The target was a thioesterase from Flavobacteriaceae.

Target sequence: MEFFEFKHTVISSEIDYLNHVNNVVYLEWVQRAADKHWSFLTRNEKDFPYMWFIIRHEIDYLQQAVLGDVVTIRTWVGKTAGVKSVRHVHILKEEKVLAKAETTFCLLDKKGRRPARITESVLNLLNPVK

Starting antibody Fv, each chain numbered sequentially: VH: QVQLQESGPGLVKPSETLSLTCTVSGFSIEDLKWHWVRQAPGKGLEWLGVIVTSGPGSYNTPFTSRLTISVDTSKNQFSLKLSSVTAADTAVYYCARLPTEKNDHWGQGTLVTVSS VL: EIVLTQSPDFQSVTPKEKVTITCRASQSVEINLHWYQQKPDQSPKLLIKHASTLVSGIPSRFSGSGSGTDFTLTINSLEAEDAATYYCQQNVVSPYTFGQGTKLEIK

Backbone model:
Amino acid sequence: MEFFEFKHTVISSEIDYLNHVNNVVYLEWVQRAADKHWSFLTRNEKDFPYMWFIIRHEIDYLQQAVLGDVVTIRTWVGKTAGVKSVRHVHILKEEKVLAKAETTFCLLDKKGRRPARITESVLNLLNPVK
Amino acid sequence: QVQLQESGPGLVKPSETLSLTCTVSGFSIEDLKWHWVRQAPGKGLEWLGVIVTSGPGSYNTPFTSRLTISVDTSKNQFSLKLSSVTAADTAVYYCARLPTEKNDHWGQGTLVTVSS
Amino acid sequence: EIVLTQSPDFQSVTPKEKVTITCRASQSVEINLHWYQQKPDQSPKLLIKHASTLVSGIPSRFSGSGSGTDFTLTINSLEAEDAATYYCQQNVVSPYTFGQGTKLEIK
Repeated sequence: MEFFEFKHTVISSEIDYLNHVNNVVYLEWVQRAADKHWSFLTRNEKDFPYMWFIIRHEIDYLQQAVLGDVVTIRTWVGKTAGVKSVRHVHILKEEKVLAKAETTFCLLDKKGRRPARITESVLNLLNPVK
Repeated sequence: QVQLQESGPGLVKPSETLSLTCTVSGFSIEDLKWHWVRQAPGKGLEWLGVIVTSGPGSYNTPFTSRLTISVDTSKNQFSLKLSSVTAADTAVYYCARLPTEKNDHWGQGTLVTVSS
Repeated sequence: EIVLTQSPDFQSVTPKEKVTITCRASQSVEINLHWYQQKPDQSPKLLIKHASTLVSGIPSRFSGSGSGTDFTLTINSLEAEDAATYYCQQNVVSPYTFGQGTKLEIK
């Protein structure tokens, strides 16, 4: 059971006219979490033959963030079967959840750019939380 | 005032499971993240893992197969289990809250010796 | 994983001298770098949080500076009780890591 997390300090370019973090910025943080965690998981892989395609984002906005907030972006891999894998991202301030996201990815073969079954080797890299 | 106190056996036989408990007073365990850190004799500090309020726990890479951190909210305690121990697991074990915007808190530490 | 490399590993120092300890991170940790002091048979004690913020109750002779990858802990006028091992620590990217430590001894 494992998560990956990192901190981010909210900057002025992320603030909308209501003085809160723009909702689109939360999705940017969600994508950054996926990229950072996957890069970490595959750091010892050479010529990985697959890629991930995003099918769906679901995000709940629970509380707002403001300029200068230090947020924690916490992510882990959840339900994974067939060609799909669900990634969870929670965005927190001082352990209070500001937003929760679930992203559904589809595994693609790089050469044919078609859905590929998640093999045991890919499943071991993902290390899904049950 | 917040206090953390480690408890558990000081001697564990090789191949068995090391089990420690941290009792937290002055704070609710449910709203914070709680760490285990160890220090082998004459060595530096080693982060073992963390349990959090929202999401699964996270463990340092060498320990992912042997380490479990769990919470008992009714007793305001969190626990460490490290399976299949060897002499290399002999260390002082600390429970801790590490700094965020708030300051840290550490237990006093407990020495666990792995010996036949 | 972020590796923190401290320098020096060991230093023998004279009281009242200025002491400088460095910590280099393998990736940017912005300002999320913390400094601890540990005396023999004691728990680590936080001195500096977020690179440069002195913790309440810590003597003003301690200071911290830096951001990104390069950080410095300074003791402006060393006292005998400052003989200890010093660690930097990042808690910005999991897994969290400590530097290898810097041991200060009194000449």

All structures and effects on binding described here were computed, not measured in an experiment.

The heavy-chain V52I mutation sharply compromised predicted affinity for the target. In the starting design, the first baseline, Val52 sat in CDR-H2 against the target's Phe3 and Arg74. With isoleucine, the antibody could not be placed reliably. Isoleucine keeps valine's branched, hydrophobic character and adds just one carbon, so the result suggested that the site had little room to spare.

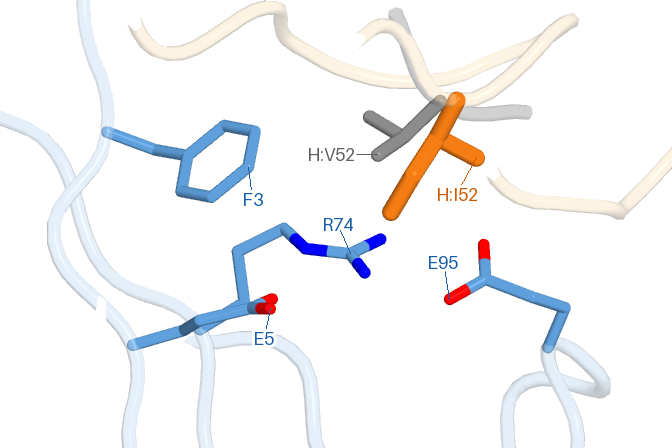
Heavy-chain V52I, with the old side chain in gray, the new one in orange, and target residues Phe3, Glu5, Arg74 and Glu95 in blue. Only one of the repeated predictions is pictured each time, with dashes for its possible hydrogen bonds; the description keeps to bonds found in a majority of the models.

Set against the baseline, the heavy-chain S54N design was predicted to bind more weakly. Ser54, also in CDR-H2, had hydrogen-bonded to the target's His90 and, through its backbone, to Arg74. The asparagine version gave no trustworthy structure of the complex. Asparagine can form hydrogen bonds too, but its longer amide side chain may not have matched the geometry of serine's hydroxyl.

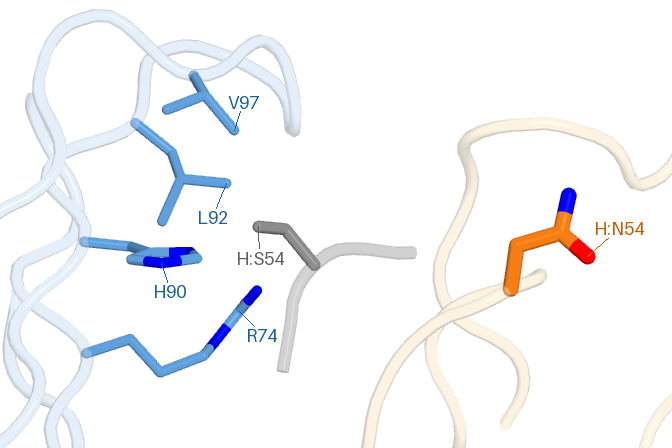
Heavy-chain S54N, shown with target residues Arg74, His90, Leu92 and Val97.

With heavy-chain E101H, modelled binding to the target dropped. Glu101 in CDR-H3 had rested against the target's Glu94, putting negative charges close together. Removing one of them might have been expected to help, yet histidine left the binding mode uncertain. The contacts did not explain the loss, and glutamate stayed.

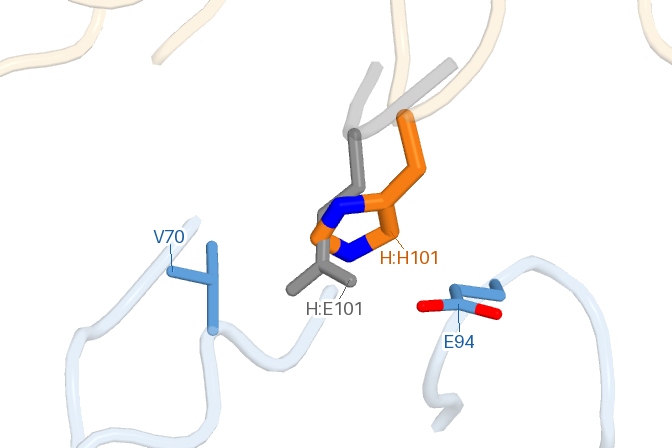
Heavy-chain E101H, with the target's Val70 and Glu94.

The heavy-chain Y59N design's predicted engagement with the target faded badly. Tyr59 in CDR-H2 had only grazed the target's Met1 and Glu2, yet asparagine left no dependable complex. Such light contact hardly accounted for so large an effect. One possibility was that the aromatic ring supported the antibody's own loop in a way that a small polar residue could not.

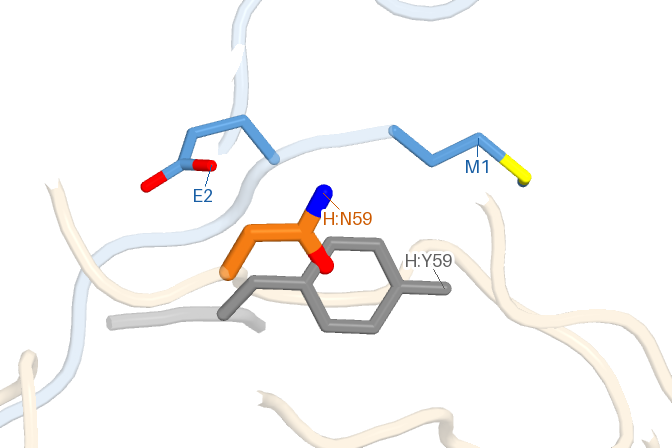
Heavy-chain Y59N, with Met1 and Glu2 of the target.

Heavy-chain G57E was predicted to make the antibody far less potent at binding than the baseline. Gly57 in CDR-H2 had formed a backbone-to-backbone hydrogen bond with the target's Phe3, and the glutamate design found no convincing fit. Glycine permits close approach and backbone angles that other residues find costly, so adding a side chain may have disrupted that pairing.

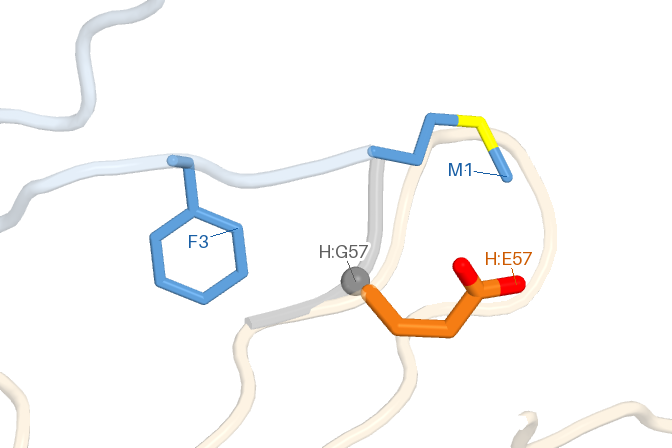
Heavy-chain G57E, shown with target residues Met1 and Phe3.

The heavy-chain V52W mutation severely cut computed affinity. Valine's contacts with the target's Phe3 and Arg74 gave way to an unresolved binding mode. Tryptophan can in principle stack with both phenylalanine and arginine, but it needs space to do so. Together with the isoleucine result, this pointed to a size limit at position 52 in the starting design.

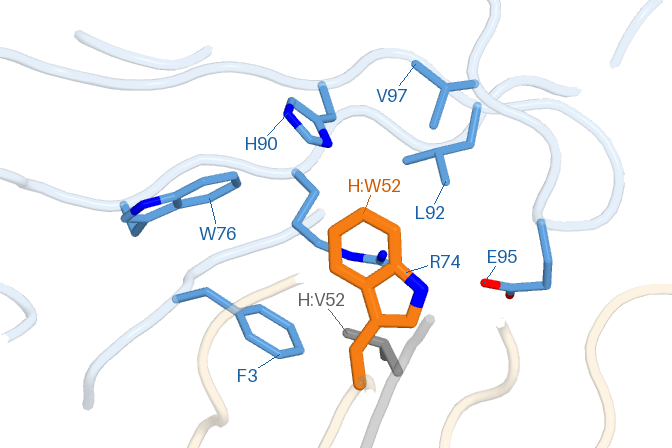
Heavy-chain V52W among target residues including Phe3, Arg74, Trp76 and His90.

Compared with the baseline, the heavy-chain E101M design bound much more weakly in the prediction. Methionine offered a flexible, uncharged replacement for the glutamate beside the target's Glu94, but the resulting complex was too uncertain to interpret. As with histidine, removing an apparent charge repulsion brought no reward. Glu101 seemed to contribute something that its contacts did not reveal.

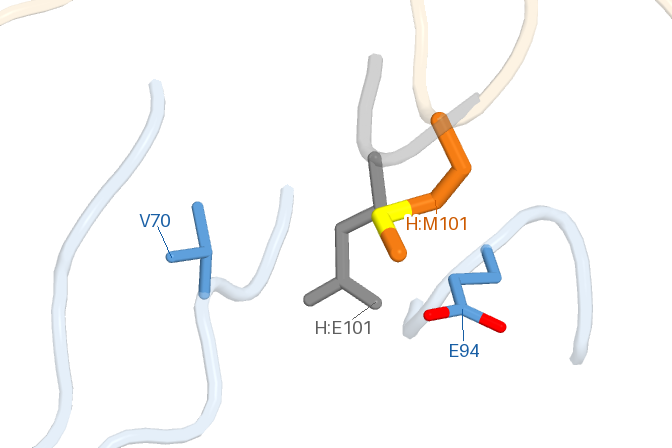
Heavy-chain E101M, with target residues Val70 and Glu94.

When heavy-chain S54G was tried, modelled binding fell steeply. Glycine lacked a side chain to reproduce serine's hydrogen bond with the target's His90, and the antibody no longer had a well-defined position. Losing the hydroxyl and loosening an already glycine-rich loop could both have mattered. Serine outperformed a larger and a smaller replacement, which suggested a need for a compact polar group.

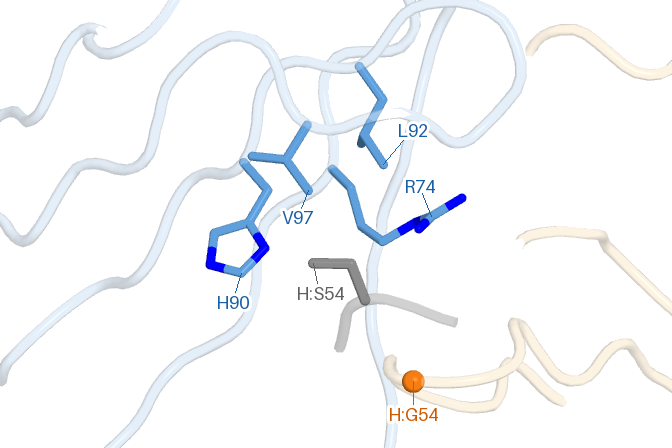
Heavy-chain S54G, with the target's Arg74, His90, Leu92 and Val97.

The light-chain V93I design's predicted engagement with the target remained about steady. Val93 in CDR-L3 had leaned on the target's Phe4, and isoleucine did the same. Unlike heavy-chain position 52, this site apparently had space for an extra carbon, though the longer side chain found no new partner. The baseline kept its valine.

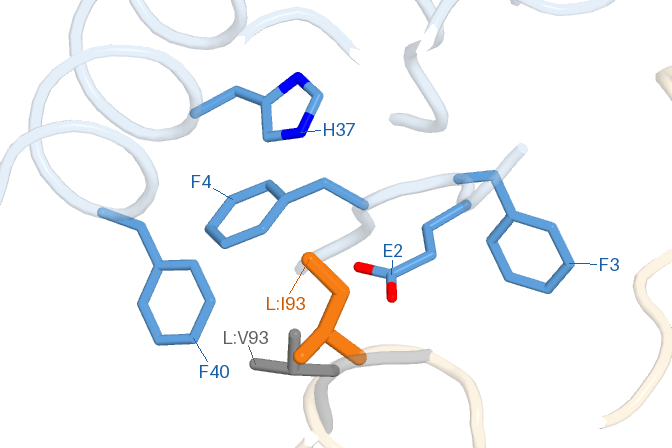
Light-chain V93I, with target residues including Phe3, Phe4 and Phe40.

Heavy-chain G55Y made the antibody a more potent binder than the baseline, according to the prediction. Gly55 in CDR-H2 had only brushed the target's Trp76. Tyrosine lay against Arg74, Trp76 and His90 on the target's strands and also hydrogen-bonded to His90. Its chemistry plausibly suited that patch, since an aromatic ring pairs well with other rings and with arginine's flat, charged tip, while a hydroxyl offers a polar link.

There was a trade elsewhere in the loop. Heavy-chain Val52 lost its contacts with the target's Phe3 and Arg74, and heavy-chain Thr53 lost a hydrogen bond to the target's Glu95. The gains apparently outweighed these losses, and the G55Y design became the baseline.

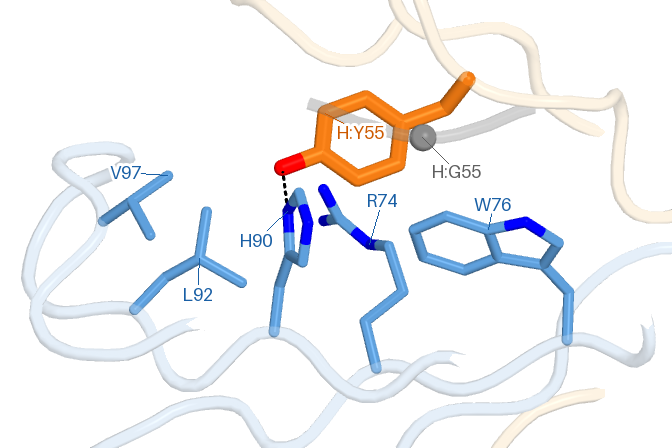
Heavy-chain G55Y, with target residues Arg74, Trp76, His90, Leu92 and Val97.

On that background, the heavy-chain G57W mutation greatly compromised predicted affinity. Where glycine had paired with the backbone of the target's Phe3, tryptophan yielded no reliable arrangement. Replacing glycine with an aromatic residue had helped just two positions away, but Gly57 probably had a different job, letting the two backbones meet.

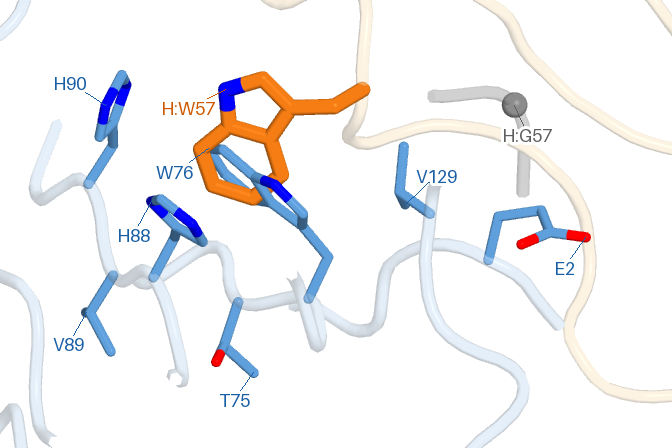
Heavy-chain G57W, with target residues including Glu2, Trp76, His90 and Val129.

Relative to the baseline, the heavy-chain Y55T design was expected to bind far more weakly. It gave up the ring that had covered the target's Arg74, Trp76 and His90, and its placement became doubtful. Threonine has a hydroxyl too, but lacks tyrosine's reach and flat surface. Its branching near the backbone may also have strained a loop that had accommodated both glycine and tyrosine.

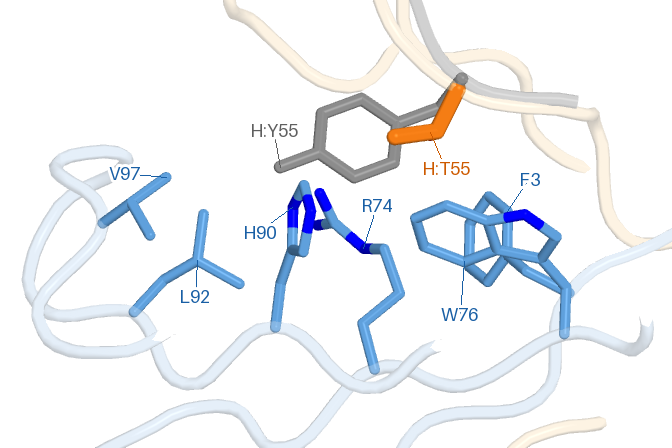
Heavy-chain Y55T among target residues including Arg74, Trp76 and His90.

With heavy-chain S58W, computed binding dropped sharply. Ser58 in CDR-H2 had nestled against the target's Phe3 and hydrogen-bonded to its backbone. No credible complex emerged with tryptophan, whose bulk likely prevented the close approach that the small serine allowed.

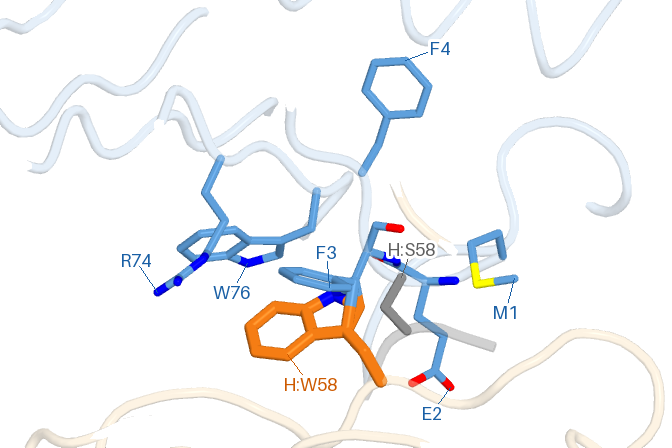
Heavy-chain S58W, with the target's Met1, Glu2, Phe3, Phe4, Arg74 and Trp76.

The light-chain N32F design's modelled engagement with the target intensified. Asn32 in CDR-L1 had scarcely reached the target's Lys7, whereas phenylalanine pressed against both Lys7 and Val70. Lysine has a long hydrocarbon stem beneath its charge, so these residues probably offered the ring a useful nonpolar surface. Heavy-chain Lys33 also ended up near the target's Lys7, a potentially repulsive pairing that did not cancel the gain. N32F joined G55Y in the baseline.

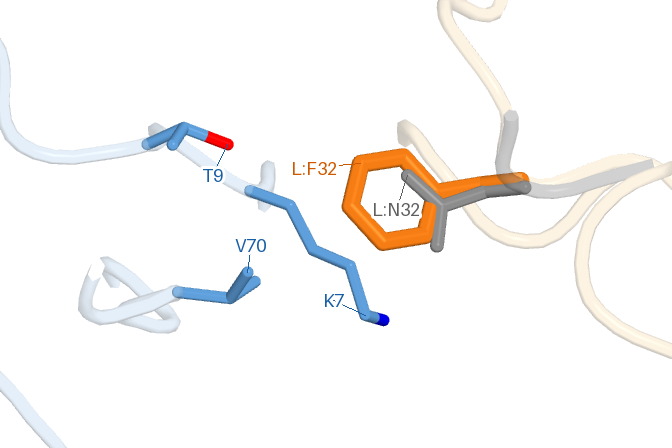
Light-chain N32F, with target residues Lys7, Thr9 and Val70.

Heavy-chain G57P was predicted to leave the antibody much less potent at binding than the baseline. Gly57's backbone had been hydrogen-bonding to the target's Glu2 as well as Phe3, but proline kept no consistent contact with the target. The antibody shifted, and heavy-chain Lys33 moved away from the target's Glu95 and Lys7. Proline has no backbone NH to donate and restricts the chain's shape. Since glutamate and tryptophan had also fared badly, the position most likely needed glycine's small size or flexibility.

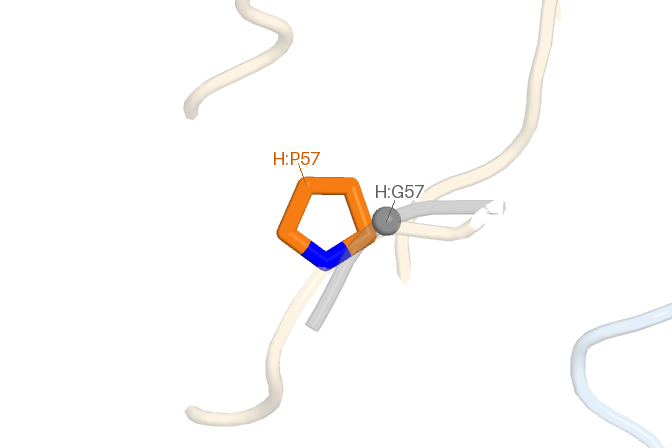
Close-up of the heavy-chain G57P mutation.

The best design overall was heavy-chain G55Y + light-chain N32F. Its predicted binding was far better than that of the starting design, and its interface was modelled with confidence.

Final sequence: VH: QVQLQESGPGLVKPSETLSLTCTVSGFSIEDLKWHWVRQAPGKGLEWLGVIVTSYPGSYNTPFTSRLTISVDTSKNQFSLKLSSVTAADTAVYYCARLPTEKNDHWGQGTLVTVSS VL: EIVLTQSPDFQSVTPKEKVTITCRASQSVEIFLHWYQQKPDQSPKLLIKHASTLVSGIPSRFSGSGSGTDFTLTINSLEAEDAATYYCQQNVVSPYTFGQGTKLEIK

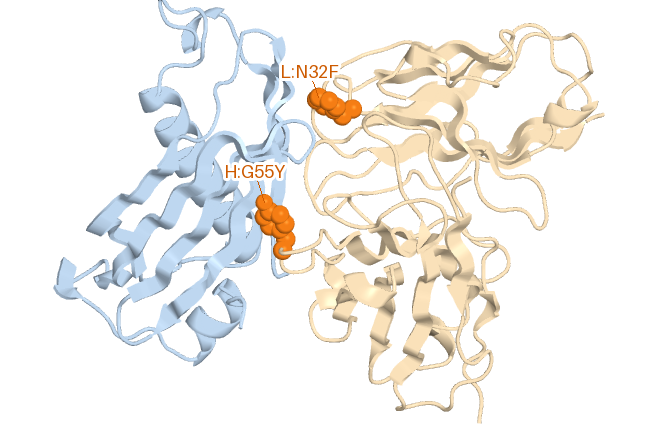
The whole final complex, with the target in pale blue, the antibody in pale orange, and the side chains of heavy-chain Tyr55 and light-chain Phe32 as orange spheres.

The predictions favored a binder that gripped the target's N-terminal segment through its backbone. Heavy-chain Gly57 and Ser58 hydrogen-bonded to the target's Phe3, while light-chain Ser94 and Val92 paired with its Glu5 and Lys7. The target's Glu5 also received a salt bridge from heavy-chain Lys33 and a hydrogen bond from light-chain Tyr96, though neither position was varied.

Around that core, the predictions rewarded aromatic side chains at two lightly engaged sites: tyrosine at heavy-chain 55 for the target's Arg74, Trp76 and His90, and phenylalanine at light-chain 32 for its Lys7 and Val70. Light-chain 93 accepted either valine or isoleucine. On the heavy chain, they favored keeping Tyr59 and Glu101, along with Val52 and Ser54, all tested only before Tyr55 arrived. They argued against replacing Gly57, adding bulk at Ser58, shrinking Tyr55, or assuming that a residue was dispensable because its contacts looked sparse or unfavorable.